Client: What stands out at this site on DNA polymerase III subunit chi from an Acidobacteriota bacterium?

Consultant: A tryptophan on a target helix, which offers a broad aromatic face near a loop phenylalanine and several charged side chains.

Client: The target sequence is MSSCIFHDTGAERRDPCLFGIVESALSRRERVLIYADGEARAADIDRMLWVLKQESFLPHRVMREEDRDAEIPVAIVTVEINPAQAGILIADGHCGLDFAVRFRVIHEFVTRTSPGVHQACRERYRAYRSRQVAVEHLREG

The starting design, a 65-residue minibinder, is MSELEELLERFRLHLKEAIRRVKELESGVIKGSKEAIEEFKEIIEILNKNYKEFIKKLEELIKKQ

Backbone model:
């Protein structure tokens, strides 16, 4: 049974939110897959996980189809693969819903800086519900 | 697992990935990796500062024992 959380952040708070999700998951010894839209975004996330916060050692790797390493708890991908065997998905990019619903927990992002992004988020929200995924909307106050 | 054991395991995996990145850059140096090496050099400089803080944390934990 999958659950999905839509994080309703401003653009400035999206990356700190993503970082916090990873940090929290690792403190619980859970594994994370981060789906990024393109290599440039994957590189940005990779750099952030290396440097954003002192004392937060977050083992991670940008992984390709040929990569298999069950030891690394955080995988960043740009294709629909799960080489980290993660139960948690961070859909920073919009992966296909058939892929996303394979994860126990799905993290999606909403921003209010683009009407097109907001419309896409509403469409994905409905799509998750039609697949009987429990959906939650977390608003930053 | 104790707080110290968790920190050490996370550090071990983090360091292992940093070393793997260096090895990948060495094997890919031939293919436009000059920019990639320079980029990771900047990351390593930041990590050196973070490791100093980590050493202070270890010293504090040892002192509490």
């Amino acid at each position: 049974m999958s659950s999905c959380i839509f994080h309703d952040t401003g653009a400035e708070r999206r990356d700190p939110c993503l970082f916090g999700i990873v940090e929290s998951a690792l403190s619980r010894r859970e594994r994370v897959l981060i789906y990024a839209d393109g290599e440039a975004r994957a590189a940005d996330i990779d750099r952030m996980l290396w440097v954003l916060k002192q004392e937060s050692f977050l083992p991670h790797r940008v992984m390709r189809e040929e990569d298999r390493d069950a030891e690394i708890p955080v995988a960043i991908v740009t294709v629909e693969i799960n080489p980290a065997q993660a139960g948690i998905l961070i859909a920073d990019g919009h992966c296909g819903l058939d892929f996303a619903v394979r994860f126990r927990v799905i993290h999606e992002f909403v921003t209010r800086t683009s009407p097109g992004v907001h419309q896409a988020c509403r469409e994905r929200y409905r799509a998750y519900r039609s697949r009987q995924v429990a959906v939650e909307h977390l608003r930053e106050g | 697992m104790s707080e110290l054991e968790e920190l050490l395991e996370r550090f071990r995996l983090h360091l292992k990935e940093a070393i793997r990145r260096v090895k990948e850059l060495e094997s890919g140096v031939i293919k436009g990796s000059k920019e990639a090496i320079e980029e990771f050099k900047e990351i390593i400089e930041i990590l050196n500062k973070n490791y100093k803080e980590f050493i202070k944390k270890l010293e504090e934990l040892i002192k509490k024992q």

How do they meet?

Consultant: Two binder helices lie against that tryptophan, Trp50, and the target's Phe57. The first also reaches the target's Asp46, Arg61, Asp69 and Glu71, while the second passes its Arg47, Val51, Gln54 and Glu55. All structures and binding effects here are model predictions, not experimental findings. Each variant is compared with the parent sequence, meaning the best design so far.

Client: What does Glu42→Arg do in the binder's second helix?

Consultant: It is predicted to be tolerated, with no real change. Glu42 forms a salt bridge with the target's Arg47, whereas arginine finds no steady partner. That bridge appears dispensable, but the parent sequence stays.

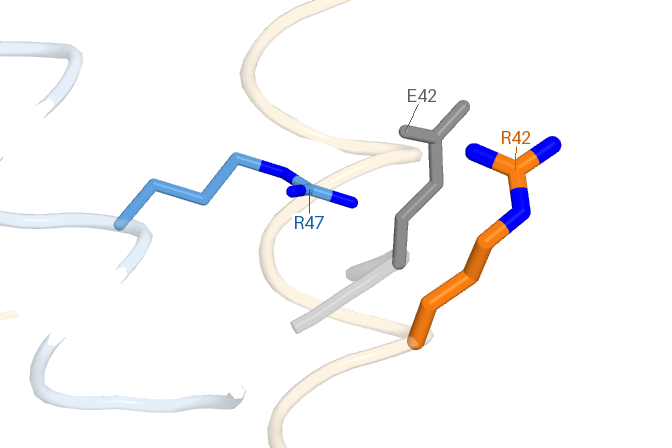
Glu42→Arg near the target's Arg47, with the old side chain gray, the new one orange and target residues blue. Here and below, any dashes link polar atoms that lie close in one sampled model; the text goes by what most predictions agree on, which may be fewer bonds.

Client: How about Arg20→His, Arg21→Val and Glu53→Leu together?

Consultant: This variant is predicted to bind far worse. In the parent sequence, Arg20 rests against the target's Arg61 and pairs with its Asp69, Arg21 pairs with its Asp46, and Glu53 sits near its like-charged Glu55. The variant has no reliable placement. Removing two salt bridges is a plausible cause, though the changes cannot be separated.

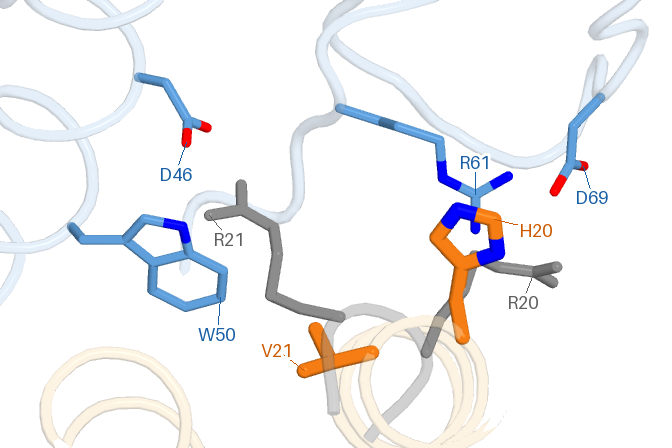
Arg20→His and Arg21→Val with the target's Asp46, Trp50, Arg61 and Asp69.

Client: And Phe11→Leu, Ala18→Asp and Glu53→Arg?

Consultant: Predicted affinity falls sharply. The binder's Phe11 normally touches the target's Phe57, and Ala18 lies against its Trp50. Putting a carboxylate against that ring could be costly enough to outweigh any relief of repulsion at binder position 53. With three changes and no trustworthy model of the complex, this remains a guess.

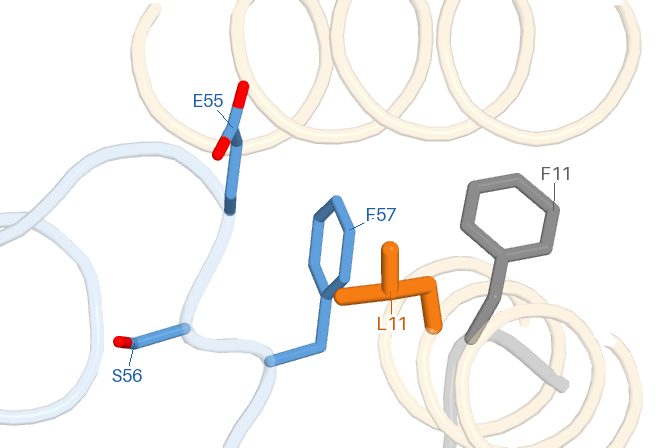
Phe11→Leu near the target's Glu55, Ser56 and Phe57, with the variant laid onto the earlier design's pose.

Client: What comes of Phe54→Tyr in the second helix?

Consultant: The predicted effect is neutral, so it is not kept. Either ring packs against the target's Phe57, and the added hydroxyl finds no hydrogen-bond partner on the target.

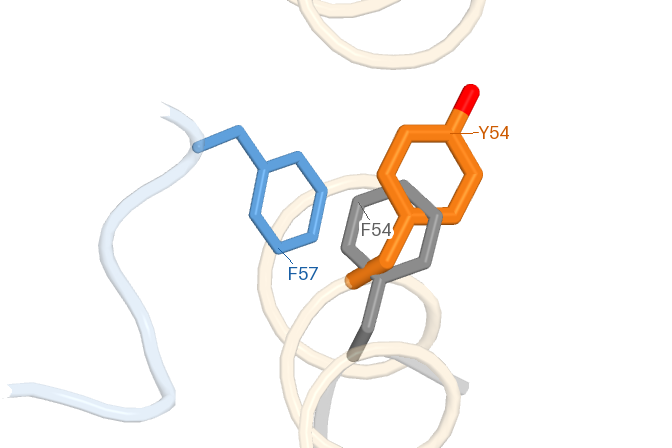
Phe54→Tyr beside the target's Phe57.

Client: And Leu47→Met, in the same helix?

Consultant: It is level with the parent sequence by the score. Methionine, similarly nonpolar, takes over leucine's contact with the target's Trp50. The binder's Asn50 gains a hydrogen bond to the target's Gln54 backbone, without evident benefit, and leucine stays.

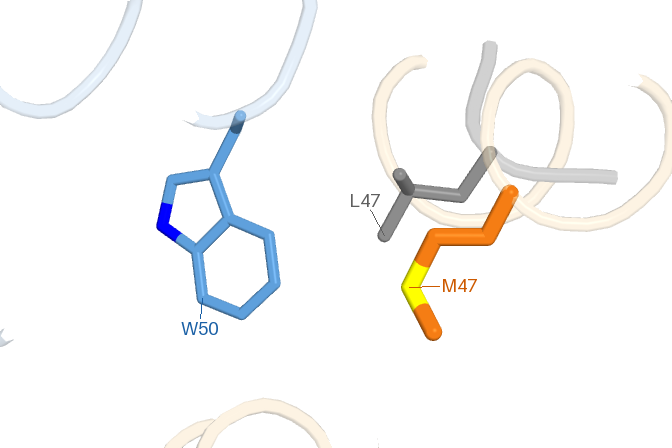
Leu47→Met beside the target's Trp50.

Client: What about Arg12→Leu, Glu17→Trp and Glu53→Ala?

Consultant: The combination is predicted to be very damaging. It removes the salt bridges from Arg12 to the target's Glu71 and from Glu17 to the target's Arg61. Glu17 also fits against the target's Trp50 and Ile72, where a bulky ring may lack room. No convincing bound arrangement emerges to show which change matters.

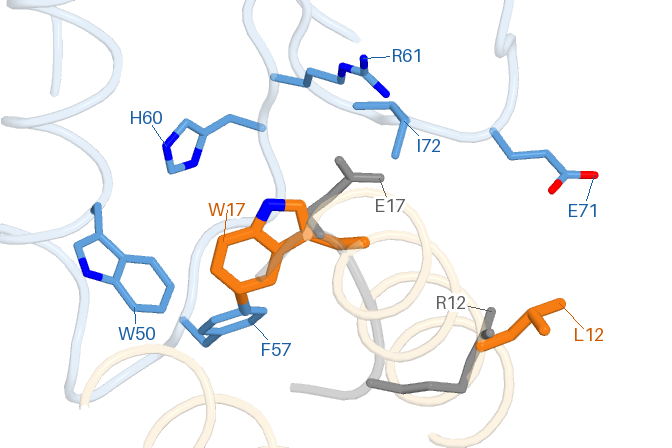
Glu17→Trp and Arg12→Leu with the target's Trp50, Phe57, His60, Arg61, Glu71 and Ile72.

Client: How does a variant with Glu17→Tyr, Arg21→Asn and Leu47→Phe fare?

Consultant: It is predicted to bind worse. Neutral residues replace the partners of the target's Arg61 and Asp46, and a rigid ring replaces the leucine beside its Trp50. Lost charge pairing or crowding could be responsible, but the binder's position is too uncertain to tell.

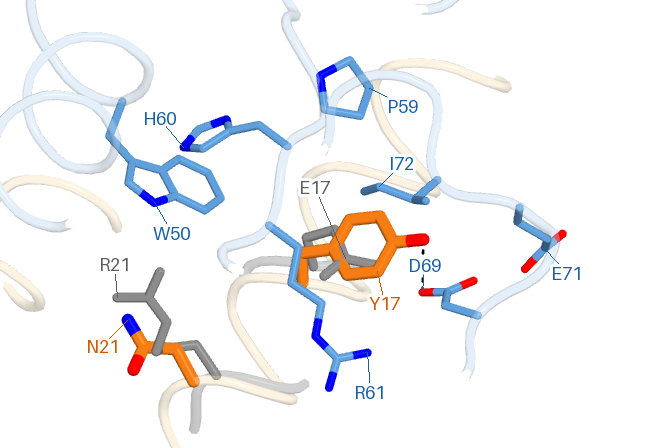
Glu17→Tyr and Arg21→Asn with the target's Trp50, Pro59, His60, Arg61, Asp69, Glu71 and Ile72.

Client: What happens with His14→Asn, Lys16→Arg and Glu53→Leu?

Consultant: Predicted affinity rises greatly, and this becomes the parent sequence. Asn14 keeps histidine's contacts with the target's Trp50 and Phe57 but releases its Leu58. Lys16 pairs only with the target's Glu71, whereas arginine's broad charged tip also reaches Asp69, despite approaching the positive Arg61. Leu53 replaces a repulsion from the target's Glu55 with packing against Gln54 and Glu55.

Elsewhere, the binder's Asn50 and Ile46 backbone gain hydrogen bonds to the target's Gln54, and Arg10 gains one to its Ser56 backbone. No single change can take the credit. Leu53 also appears in the poorly ranked variant with His20 and Val21, a reminder that a group's result is no verdict on each member.

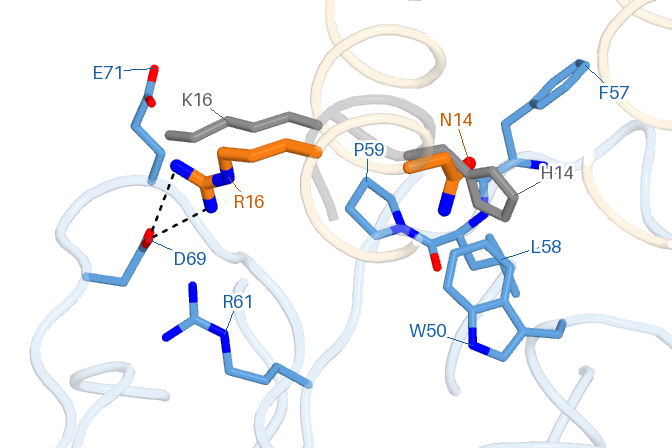
His14→Asn and Lys16→Arg with the target's Trp50, Phe57, Leu58, Pro59, Arg61, Asp69 and Glu71.

Client: What does Glu17→Leu do alone, in the first helix?

Consultant: The predicted effect is strongly negative. Leucine could offer nonpolar surface to the target's Trp50 and Ile72, but it cannot replace glutamate's salt bridge with Arg61, and the binder no longer settles into a credible position. I infer that the charge matters here, which also fits the tryptophan and tyrosine variants.

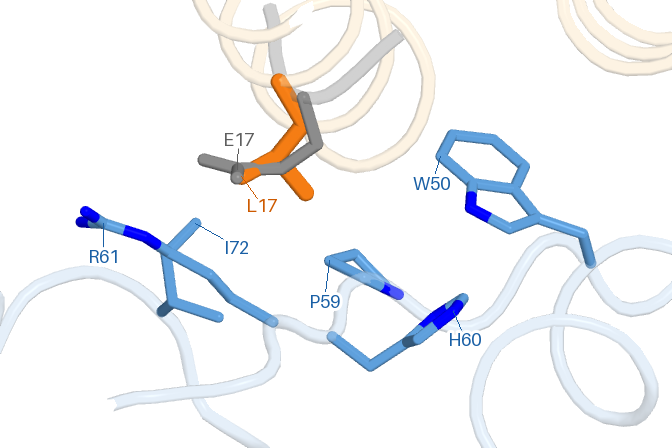
Glu17→Leu with the target's Trp50, Pro59, His60, Arg61 and Ile72.

Client: And Asn14→Phe, one helical turn away?

Consultant: That variant is inferior by the score. Phenylalanine touches the target's Trp50 and Phe57 just as asparagine does, but the hydrogen bonds from binder positions 46 and 50 to the target's Gln54 disappear. A rigid ring may shift how the helices sit, so Asn14 stays.

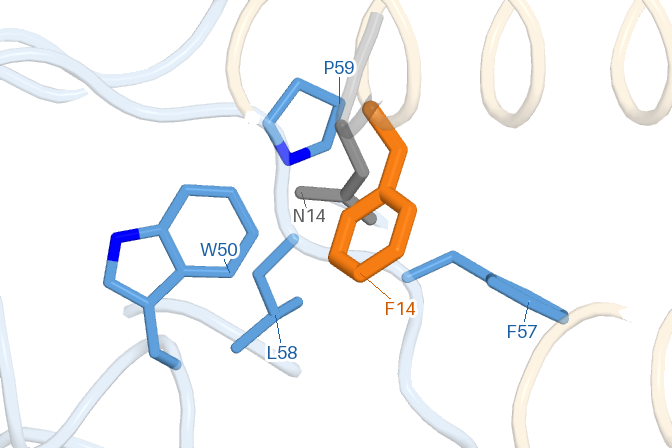
Asn14→Phe with the target's Trp50, Phe57, Leu58 and Pro59.

Client: What about Met1→Tyr, Asn14→Tyr and Glu17→Val?

Consultant: Together they are predicted to bind much worse. At the binder's tip, Tyr1 rests on the target's Arg29, which methionine only grazes. Tyr14 retains contact with the target's Trp50 and Phe57, while Val17 touches its Trp50 and Ile72 but loses Arg61. The single changes at positions 14 and 17 make both suspects here.

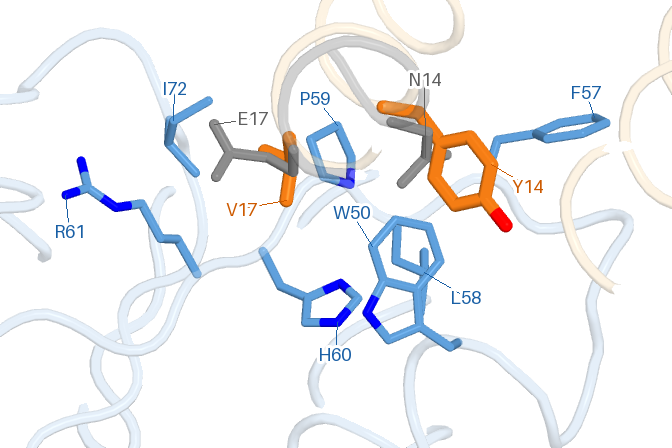
Glu17→Val and Asn14→Tyr with the target's Trp50, Phe57, Leu58, Pro59, His60, Arg61 and Ile72.

Client: How does Arg16→His work out in the first helix?

Consultant: Predicted affinity drops steeply. Arginine bridges the target's Asp69 and Glu71, while histidine, shorter and mostly uncharged, makes no lasting contact. This acidic loop seems to need a long, positive side chain.

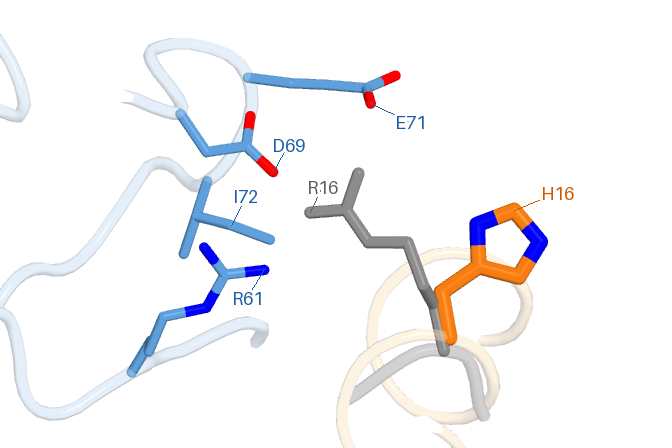
Arg16→His with the target's Arg61, Asp69, Glu71 and Ile72.

Client: And Ile43→Met in the second helix?

Consultant: It is predicted to be advantageous and is carried forward. Although Ile43 touches the target in the starting design, it has no steady contact in the current parent sequence. Methionine reaches the target's Trp50, probably because its longer, unbranched chain can bend onto the ring.

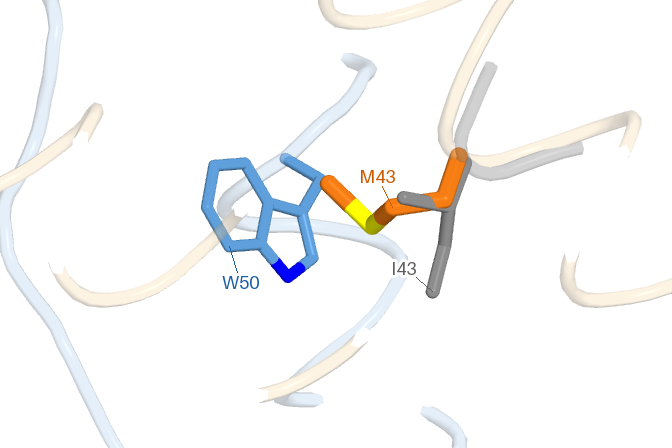
Ile43→Met beside the target's Trp50.

Client: What about Ile46→Val, a turn further along?

Consultant: This variant is predicted to bind better and becomes the parent sequence. Ile46 touches the target's Trp50 and Val51, and its backbone hydrogen-bonds to Gln54. Valine instead packs against Trp50, Gln54 and Phe57. The binder's Lys49 gains a hydrogen bond to that Gln54, and Arg21 regains its salt bridge with the target's Asp46, while Phe11 and Asn14 leave the target's Phe57. Removing one methyl group apparently lets the binder settle differently.

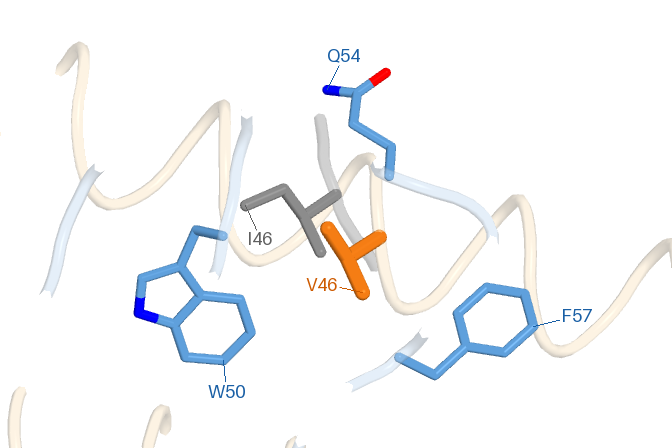
Ile46→Val with the target's Trp50, Gln54 and Phe57, with the old binder laid onto the new pose.

Client: What does Arg21→Ser do in the first helix?

Consultant: It is far inferior by the score. Serine is short and neutral, so the salt bridge with the target's Asp46 goes and no steady contact replaces it. The binder's Val46 and Lys49 also lose the target's Phe57, and new hydrogen bonds to the target's backbone do not compensate. Arg21 seems to anchor this edge, consistent with the valine and asparagine variants.

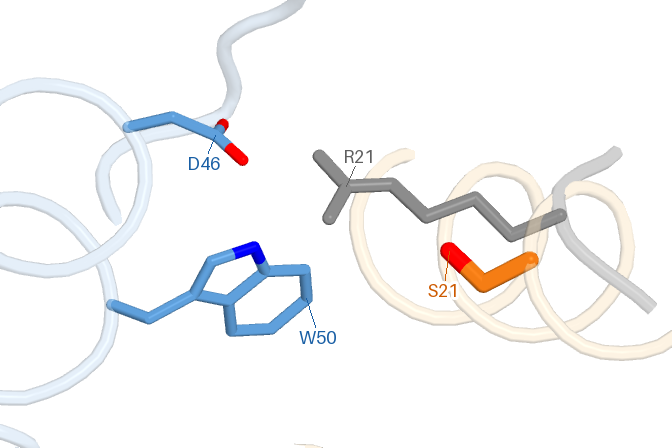
Arg21→Ser with the target's Asp46 and Trp50.

Client: And Asn14→Met, Ile19→Asp and Met43→Phe?

Consultant: Predicted affinity is essentially unchanged, so the parent sequence stays. Asn14 now touches only the target's Trp50, while methionine also reaches Phe57, Leu58 and Pro59. Neither residue at binder position 19 holds a target contact, and Phe43 packs on the target's Trp50 as Met43 does. Broader contact brings no net gain, although opposing effects could cancel.

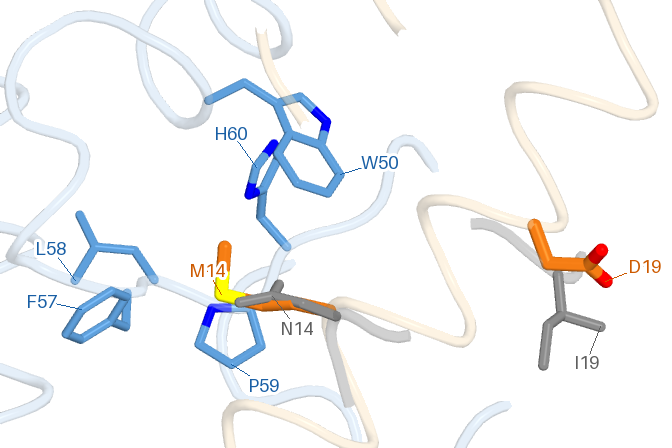
Asn14→Met and Ile19→Asp with the target's Trp50, Phe57, Leu58, Pro59 and His60.

Client: Which design comes out best overall?

Consultant: The one carrying His14→Asn, Lys16→Arg, Ile43→Met, Ile46→Val and Glu53→Leu. It is predicted to bind far better than the starting design, and its interface is modelled with confidence.

Its sequence is MSELEELLERFRLNLREAIRRVKELESGVIKGSKEAIEEFKEMIEVLNKNYKLFIKKLEELIKKQ

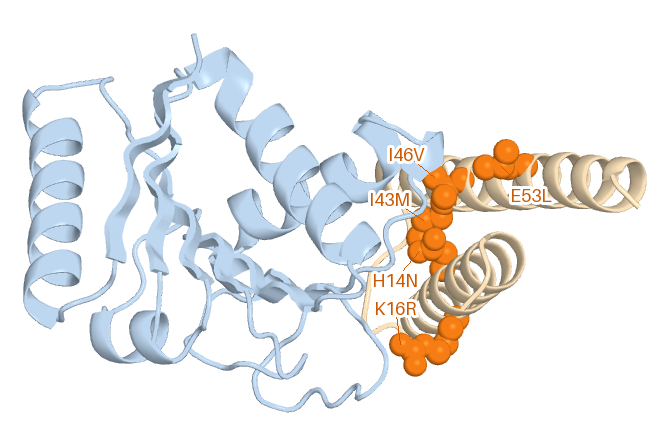
The whole final complex, with the target pale blue, the binder pale orange and side chains that differ from the start as orange spheres.

Client: So what does this target want from a binder?

Consultant: The predictions favor nonpolar packing around the target's Trp50 and Phe57, flanked by charged residues. That means flexible methionine at binder position 43, compact valine at 46 and, less certainly, leucine at 53. Position 14 suits asparagine and may accept flexible methionine.

They also favor Arg16 for the target's Asp69 and Glu71, Arg21 for its Asp46, and Glu17 beside its Arg61, though that last pair shows packing without a salt bridge in the final model. Binder positions 42, 47 and 54 look more forgiving, at least in the starting design. The predictions argue against large aromatic rings at 14, nonpolar replacements at 17, and short, uncharged side chains at 16 or 21.